# A nanobody interface with a YqcC-like protein

The target is the YqcC-like domain-containing protein of Vibrio caribbeanicus.

Target sequence: MTSKRNLCKLLAELELQMKRVALWQAEPPDAEYLVSQQPFAMDRLEPSEWLQWVFIEKLRHQIGENLPIPEQFNISPYFEQCWQGDSRYLPILLILKKIDKGEGEC

Starting nanobody, numbered sequentially along the chain: EVQLVESGGGLVQAGGSLRLSCVASGIDIGSYMDAWYRQPPGNERDWVATILGGRGAYADSVKGRFTVSRDNAKNTLYLQMNSLEPEDTATYYCWDVFENIWGQGTLVTVSS

Co-folded model of the target and the binder:
């Protein structure tokens, strides 16, 4: 079960690991690709861009506005396949598994 | 409000094909990550396939046989299942990442 405090910690760890492997972007993609009414804009995003600019951004907004958040997710299987065989991304995959299971810091 | 309704299940012989549909209401299915799961009789739900953008990812047991897709105009997620095996017998569910909800499921029975 993930509390908002635990999710904040996991998102911060996720950002750190994405920075360490150069997946974290300083500037967002073109605003037209991030407009929420444009689901096909997500078709142009790399997996890491969706993770940063859609997933993390949405959760941080929900937490910051004290809005409901899901208690668990099931996103790690997708990223496990996308990054299969690339050991650079293992720390990120482990964090995504923790997010999926609702596990905070052990 | 937010609903996911699966359909297209049924009884099929081994080697056959089925296409499952998941119609969403209350959300735009193409805005986020969406997935198919299945629950074999007496077992836990297992991940089957996920679509994000135009990219699908698949469990090893279904790679090359199943294809996930979606039609944003119909707000519908699809699972094309080919070369079905008795081990594919399960209730199939669709799921959306942010709503964390499941539909009622659609039963697929594969006989040998």
């Amino acid at each position: 079960m993930t509390s908002k405090r635990n999710l904040c910690k996991l998102l911060a760890e996720l950002e750190l690991q994405m920075k360490r492997v150069a997946l974290w972007q300083a500037e967002p993609p073109d605003a037209e690709y991030l407009v929420s009414q444009q689901p096909f804009a997500m078709d142009r995003l790399e997996p890491s861009e969706w993770l940063q600019w859609v997933f993390i951004e949405k959760l941080r907004h929900q937490i910051g506005e004290n809005l409901p958040i899901p208690e668990q997710f099931n996103i790690s299987p997708y990223f496990e396949q996308c990054w299969q065989g690339d050991s650079r991304y293992l720390p990120i995959l482990l964090i995504l598994k923790k997010i999926d299971k609702g596990e905070g810091e052990c | 409000e937010v609903q996911l309704v699966e359909s297209g299940g049924g009884l099929v012989q081994a080697g056959g094909s089925l296409r499952l549909s998941c119609v969403a209401s209350g959300i735009d299915i193409g805005s986020y990550m969406d997935a198919w799961y299945r629950q074999p009789p007496g077992n836990e739900r297992d991940w089957v396939a996920t679509i994000l953008g135009g990219r699908g990812a698949y469990a090893d047991s279904v790679k090359g046989r199943f294809t996930v897709s979606r039609d944003n105009a119909k707000n519908t997620l699809y699972l094309q299942m080919n070369s079905l095996e008795p081990e594919d017998t399960a209730t199939y569910y669709c799921w959306d990442v942010f709503e964390n909800i499941w539909g009622q499921g659609t039963l697929v029975t594969v006989s040998s």

All structures and outcomes here are computed predictions, not measurements.

## CDR2 and its neighbours in CDR1

Round 1 makes p.Leu52Phe/p.Tyr58Phe in the starting design, our first baseline. The binder's Leu52 rests against target Trp50 and Tyr78, and its Tyr58 forms a backbone hydrogen bond with target Gln81. The predicted verdict is strongly detrimental. The variant cannot be placed reliably on the target, so there are no new contacts to read. A backbone bond should survive a side-chain swap, which makes crowding by Phe52 a plausible but unproven cause.

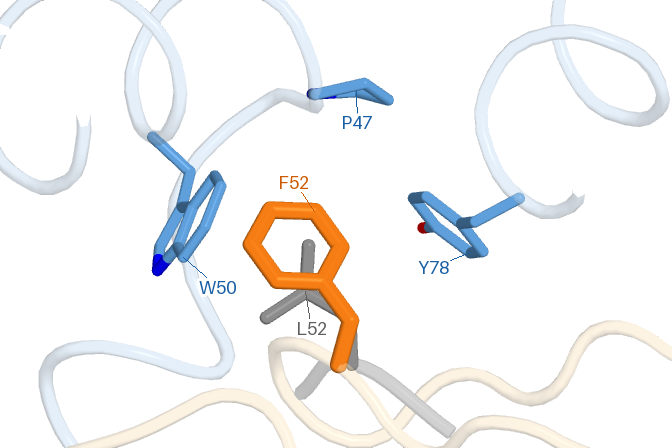
The p.Leu52Phe edit near target Trp50 and Tyr78, with the old side chain gray, the new one orange and target residues blue. In every panel, a dashed line is a polar contact in that particular model; the discussion ignores those that don't recur across predictions.

Round 2 tries p.Ser31Tyr/p.Tyr32Met/p.Thr50Asn/p.Leu52Ile. Besides replacing Leu52, it alters Ser31 and Thr50, which graze target Met42 and Tyr78 respectively, and Tyr32, which lies against target Val54 and hydrogen-bonds to target Lys58. After these edits, predicted affinity is lower. The binding position is again uncertain, and the blame cannot be divided among the edits.

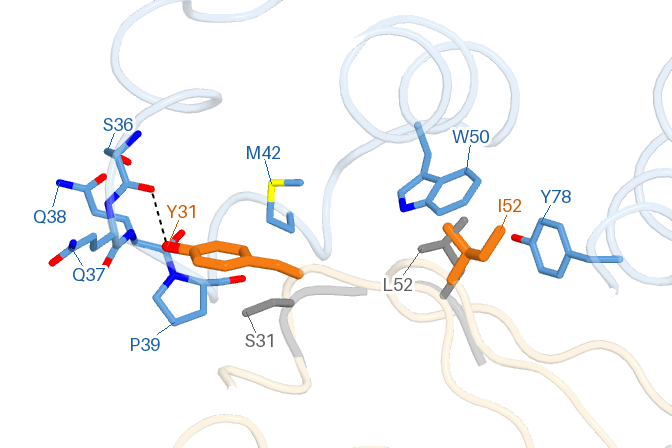
The p.Ser31Tyr and p.Leu52Ile edits near target Met42, Trp50 and Tyr78.

Round 3 is p.Ala57Trp/p.Tyr58Leu. The binder's Ala57 sits against target Tyr78 and Gln81, next to the backbone bond from Tyr58. If this pair is introduced, binding is expected to weaken sharply. No dependable complex emerges; a site that fits a methyl group may have no room for an indole ring.

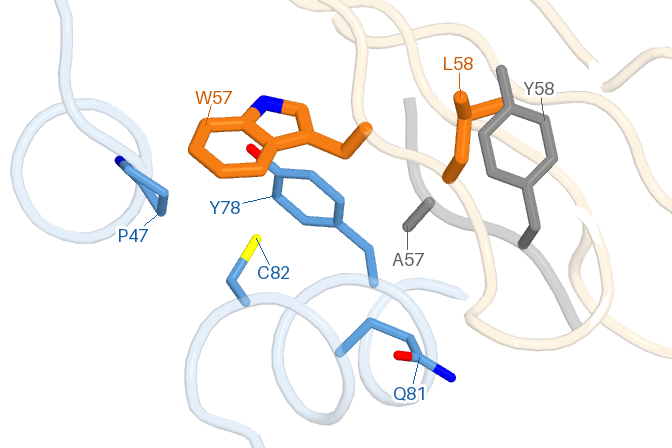
The p.Ala57Trp and p.Tyr58Leu edits near target Tyr78, Gln81 and Cys82.

Round 4 makes p.Ser31Phe/p.Ala57His, placing rings where small binder residues meet target Met42 and target Tyr78 and Gln81. With these edits, the binder appears in the prediction to bind far less tightly. Its placement is unresolved. Crowding at position 57 would fit the previous round too, though Phe31 may contribute.

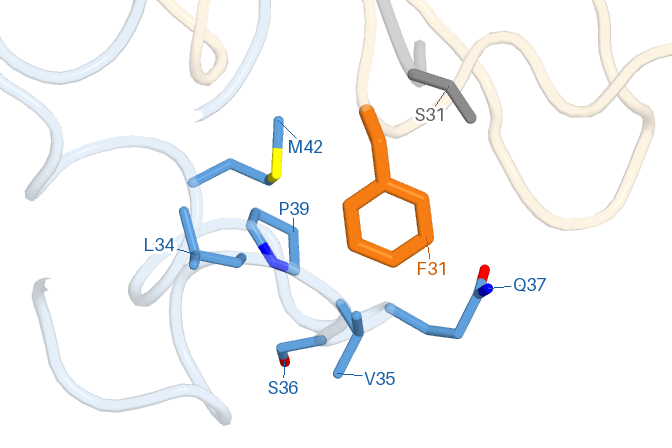
The p.Ser31Phe edit near target Leu34, Val35 and Met42.

Round 5 combines p.Gly30Asn/p.Leu52Lys/p.Gly54Ala/p.Tyr58His. The binder's Gly30 brushes target Pro39 and Met42, Gly54 brushes target Asp43, and Leu52 and Tyr58 hold their original contacts. Here the computed consequence is that binding worsens greatly. There is no trustworthy structure to inspect, but putting charged lysine between the target's Trp50 and Tyr78 rings could be costly. The starting design remains the baseline.

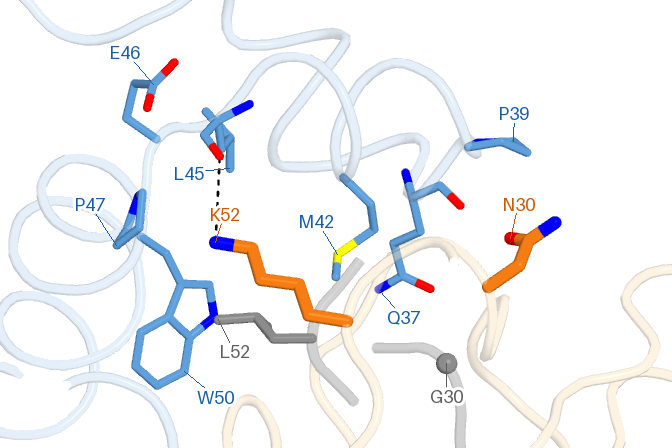
The p.Leu52Lys and p.Gly30Asn edits near target Pro39, Met42 and Trp50.

## CDR3 and the span of CDR2

Round 6 tests p.Thr50Ile/p.Phe98Tyr. The binder's Thr50 only skims target Tyr78, while Phe98 in CDR3 lies against target Phe55, Lys58 and Leu59. The bottom line is that predicted binding is essentially unaffected. Ile50 now meets target Pro77 and Tyr78, and Tyr98 keeps the ring's contacts while adding a hydrogen bond to the backbone of target Phe55. Extra contacts need not bring a gain, and neither edit is kept.

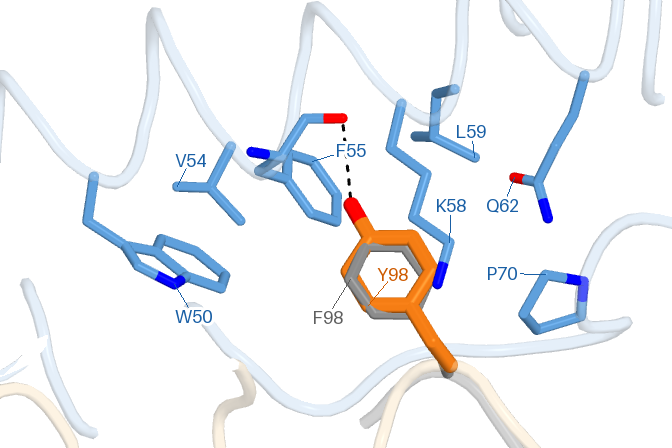
The p.Phe98Tyr edit near target Phe55, Lys58 and Leu59.

Round 7 makes p.Gly53Pro/p.Gly54Pro/p.Arg55Lys/p.Ala57His. The two binder glycines lightly touch the target's Met42–Asp43 stretch, Arg55 forms a salt bridge with target Glu46 and leans on Pro47, and Ala57 meets target Tyr78 and Gln81. The computed verdict is strongly detrimental. The binder finds no convincing position. Consecutive prolines may distort the loop, and histidine again puts bulk at position 57.

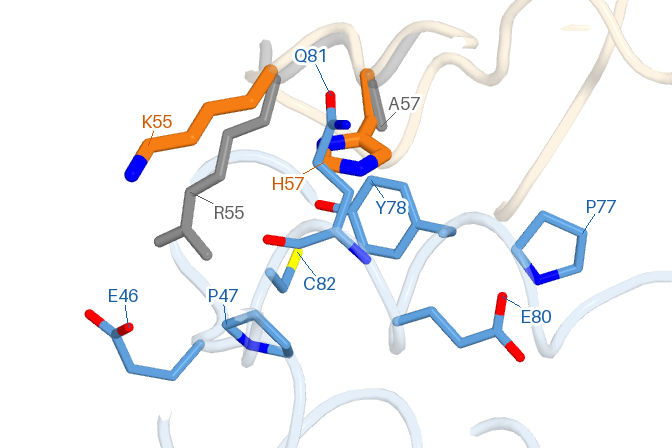
The p.Ala57His and p.Arg55Lys edits, laid onto the earlier design's pose, near target Glu46, Tyr78 and Gln81.

Round 8 tries p.Arg55Pro/p.Ala57Val/p.Tyr58Ile/p.Phe98Leu. These replace the binder residues facing target Glu46, Tyr78 and Gln81, along with the ring against target Phe55. After these edits, predicted affinity is much lower. The complex is too uncertain to interpret, though disturbing CDR2 and CDR3 together may remove too much support.

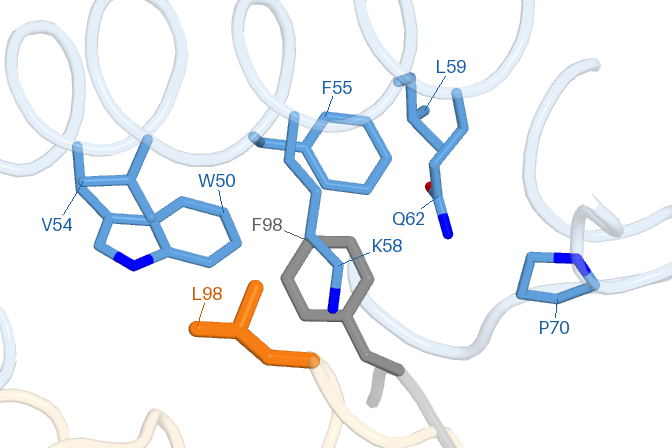
The p.Phe98Leu edit near target Phe55, Lys58 and Leu59.

Round 9 is p.Thr50Val/p.Arg55Asn, altering the binder's light touch on target Tyr78 and its salt bridge to target Glu46. If these edits are introduced, binding is expected to weaken greatly. No reliable arrangement is found. Since position 50 accepted isoleucine in round 6, losing the long, charged Arg55 is the likelier cause. The baseline is unchanged.

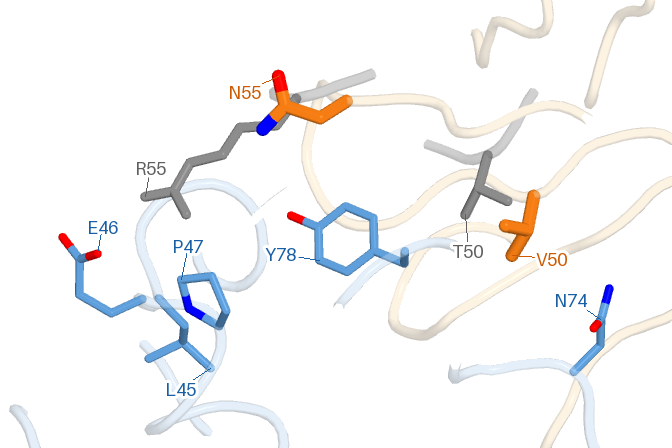
The p.Arg55Asn and p.Thr50Val edits near target Glu46, Pro47 and Tyr78.

## The CDR2 tip and surrounding contacts

Round 10 makes p.Gly53Leu/p.Gly54Arg. The binder's Gly53 makes only glancing contact with target Met42 and Asp43, and Gly54 with Asp43. With these edits, the binder appears in the prediction to bind more tightly. Leu53 settles against target Met42, Leu45 and Pro47, Arg54 forms a salt bridge with target Asp43, and binder Arg55 reaches target Cys82. The pair probably works by covering a hydrophobic patch and matching the charge beside it. It becomes the new baseline.

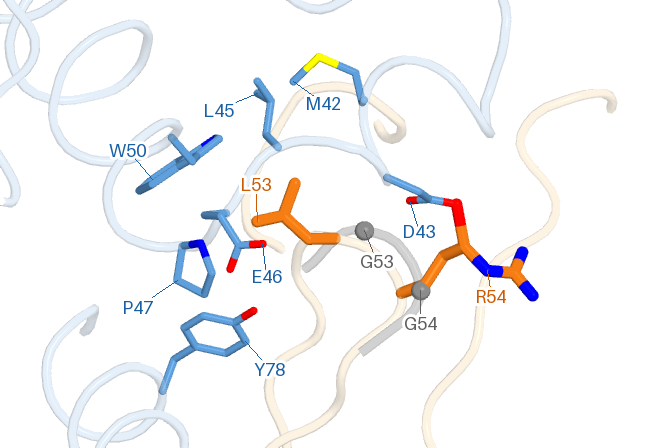
The p.Gly53Leu and p.Gly54Arg edits near target Met42, Asp43, Leu45 and Pro47.

Round 11 tests p.Tyr32Glu/p.Met33Val/p.Leu53Val/p.Val97Met. In this baseline, binder Tyr32 only grazes target Lys58, Met33 contacts target Trp50, Ile75 and Tyr78, Leu53 covers the Met42 patch, and Val97 skims target Pro70, Phe73 and Ile75. The modelled consequence is that binding worsens greatly. Glu32 gains a salt bridge to target Lys58, and Met97 meets target Phe55, Phe73 and Ile75. However, binder Val33 and Thr50 lose target Tyr78, and Val53 leaves the patch for target Asp43 and Trp50. The shorter side chain at 53 is one plausible culprit, and the edits are dropped.

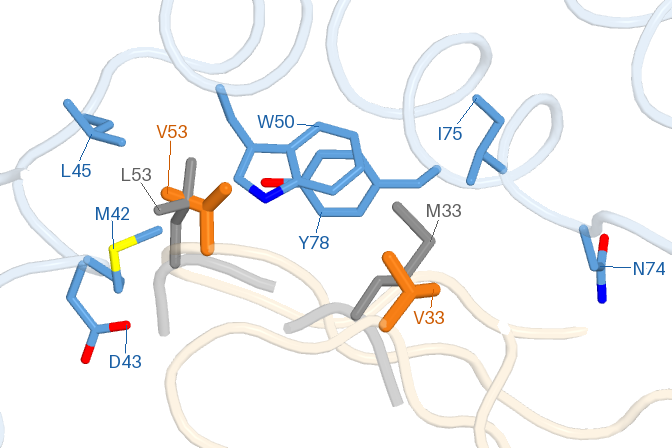
The p.Leu53Val and p.Met33Val edits near target Met42, Trp50, Ile75 and Tyr78.

Round 12 makes p.Leu52Thr/p.Arg54Gly. The binder's Leu52 touches target Trp50 and Tyr78, with a backbone hydrogen bond to the latter, and Arg54 pairs with target Asp43. The bottom line is poorer predicted binding. Thr52 still touches both rings and hydrogen-bonds to target Asp43 and Tyr78, while binder Arg55 shifts from target Cys82 to Pro47 and Asp43. Gly54 makes only faint contact, so the new bonds apparently cannot repay the lost salt bridge and smaller hydrophobic side chain. The baseline stands.

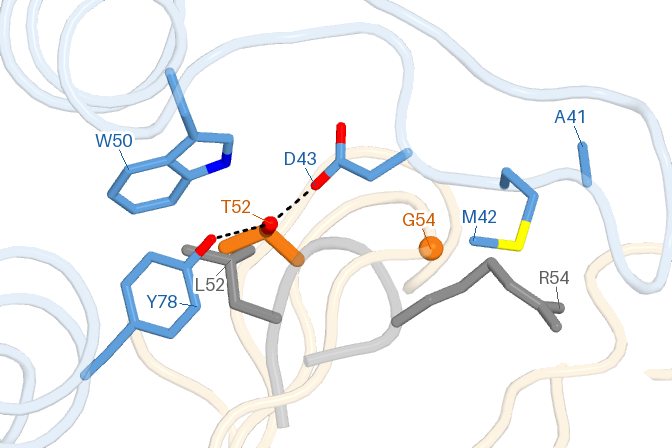
The p.Leu52Thr and p.Arg54Gly edits near target Asp43, Trp50 and Tyr78.

Round 13 tries p.Arg55Asn/p.Ala57Thr. The binder's Arg55 now lies along target Tyr78 and Cys82, and Ala57 against target Tyr78 and Gln81. The predicted verdict is detrimental. Thr57 keeps alanine's partners, but Asn55 hardly reaches target Tyr78. Arginine's length may therefore matter as well as its charge, and the pair is discarded.

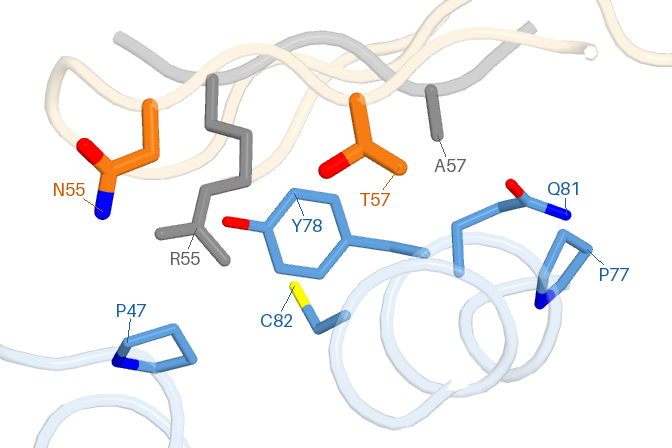
The p.Ala57Thr and p.Arg55Asn edits near target Tyr78, Gln81 and Cys82.

Round 14 is p.Leu52Ile/p.Phe98Tyr, revisiting the binder's contacts with target Trp50 and Tyr78 and with target Phe55, Lys58 and Leu59. After these edits, predicted affinity is much lower. The variant has no well-defined position on the target. Tyr98 was tolerated in round 6, albeit in a different background, so suspicion falls on Ile52, whose branch near the backbone may fit poorly. Neither edit is kept.

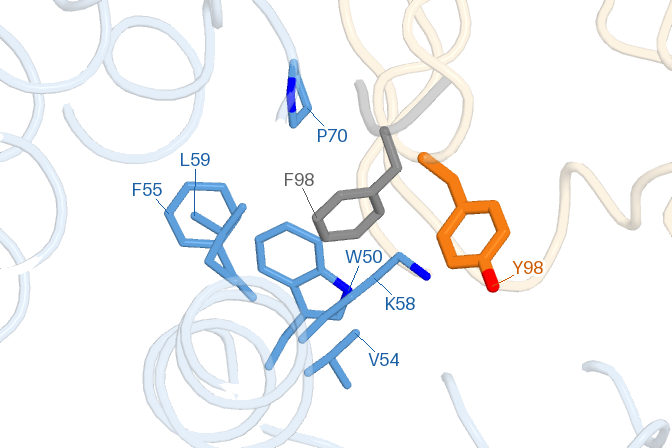
The p.Phe98Tyr edit, laid onto the earlier design's pose, near target Phe55, Lys58 and Leu59.

## CDR1 and the surface around target Trp50

Round 15 makes p.Ser31Leu/p.Met33Phe/p.Asp34Asn/p.Val97Leu. The binder's Ser31 brushes target Met42, Trp50 and Val54, Met33 contacts target Trp50, Ile75 and Tyr78, Asp34 has no lasting partner, and Val97 skims target Pro70, Phe73 and Ile75. If these edits are introduced, binding is expected to improve. Leu31 rests on target Met42, Phe33 keeps methionine's partners, and Leu97 meets target Phe55, Pro70 and Phe73. Asn34 still has no steady contact, and binder Arg55 loses target Cys82. Fuller hydrophobic packing probably explains the gain, though no single edit can claim it. All four enter the baseline.

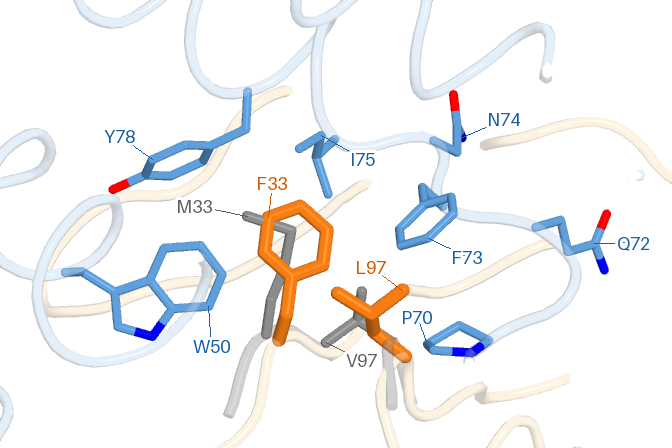
The p.Met33Phe and p.Val97Leu edits near target Trp50, Pro70, Phe73 and Ile75.

Round 16 tests p.Phe33Met/p.Leu53Gly. The binder's Phe33 touches target Trp50, Ile75 and Tyr78, and Leu53 spans target Met42, Leu45, Glu46, Pro47 and Trp50. With these reversions, the binder appears in the prediction to bind less tightly. Met33 keeps the same partners, but Gly53 merely grazes target Met42 and Asp43. Elsewhere, binder Tyr32 regains target Lys58 and Phe98 loses target Trp50. Uncovering the patch at position 53 is the likeliest cause, and the baseline stands.

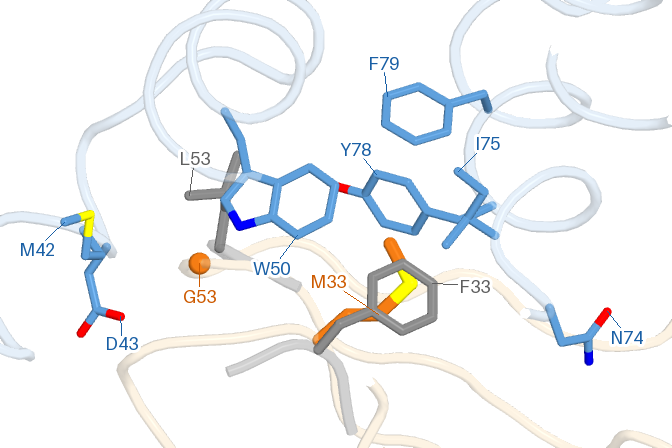
The p.Phe33Met and p.Leu53Gly edits near target Met42, Trp50 and Tyr78.

Round 17 makes p.Tyr32Ser/p.Phe33Leu. The binder's Tyr32 has no persistent contact in this baseline, and Phe33 touches target Trp50, Ile75 and Tyr78. The computed consequence is that binding improves. Ser32 also lacks a partner and Leu33 gives up target Tyr78, so the local contacts do not explain the gain. The binder may seat better overall, since its Leu52 gains target Phe79, Trp95 gains target Gln72 and Phe98 gains target Val54. Both edits are kept.

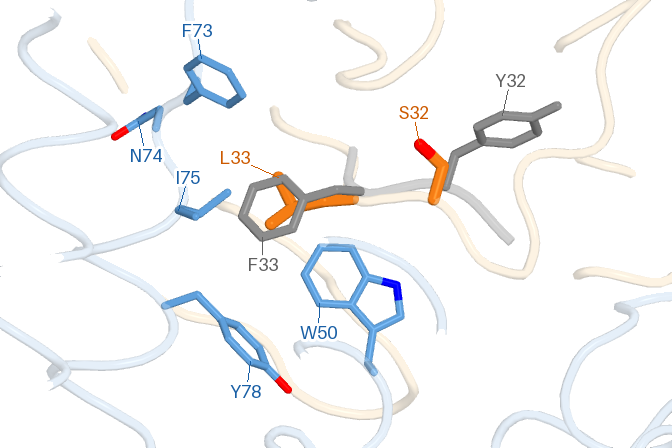
The p.Phe33Leu and p.Tyr32Ser edits near target Trp50, Ile75 and Tyr78.

## The whole interface

The best design carries p.Ser31Leu/p.Tyr32Ser/p.Met33Leu/p.Asp34Asn/p.Gly53Leu/p.Gly54Arg/p.Val97Leu. Its predicted binding is far better than the starting design's, although the modelled interface is only moderately confident.

Final nanobody: EVQLVESGGGLVQAGGSLRLSCVASGIDIGLSLNAWYRQPPGNERDWVATILLRRGAYADSVKGRFTVSRDNAKNTLYLQMNSLEPEDTATYYCWDLFENIWGQGTLVTVSS

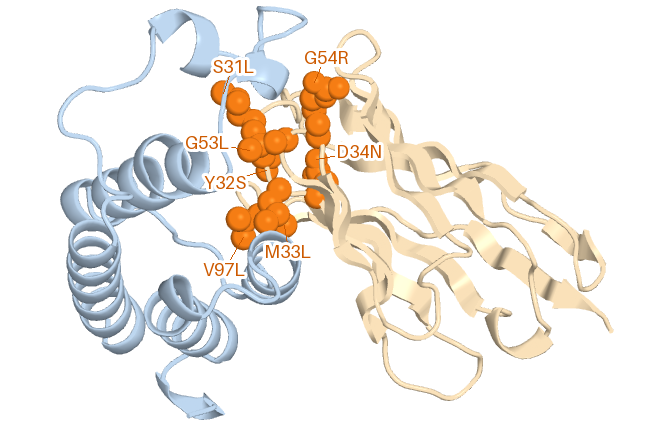
The final complex, with the target pale blue, the binder pale orange and side chains that differ from the start as orange spheres.

The predictions favor hydrophobic coverage around target Trp50 and Tyr78. In the binder, that means Leu52 against both rings, Leu33 against target Trp50 and Ile75, and Leu31 and Leu53 over the target's Met42 patch. In CDR3, they favor Leu97 beside target Phe55, Pro70 and Phe73, and an aromatic ring at 98 against target Phe55 and Lys58.

Around that core, they favor binder Arg54 opposite target Asp43, a long Arg55, a small Ala57, and Tyr58 with its backbone bond to target Gln81. Binder Tyr37, Trp47 and Trp95 also support the modelled interface but were never varied.

They disfavor replacing binder Leu52, Arg55 or Tyr58, shortening Leu53, enlarging Ala57, and placing prolines in CDR2. Every edit came with others, so these preferences are inferences from recurring patterns. An added hydrogen bond or salt bridge does not guarantee better predicted binding, especially when hydrophobic packing is lost alongside it.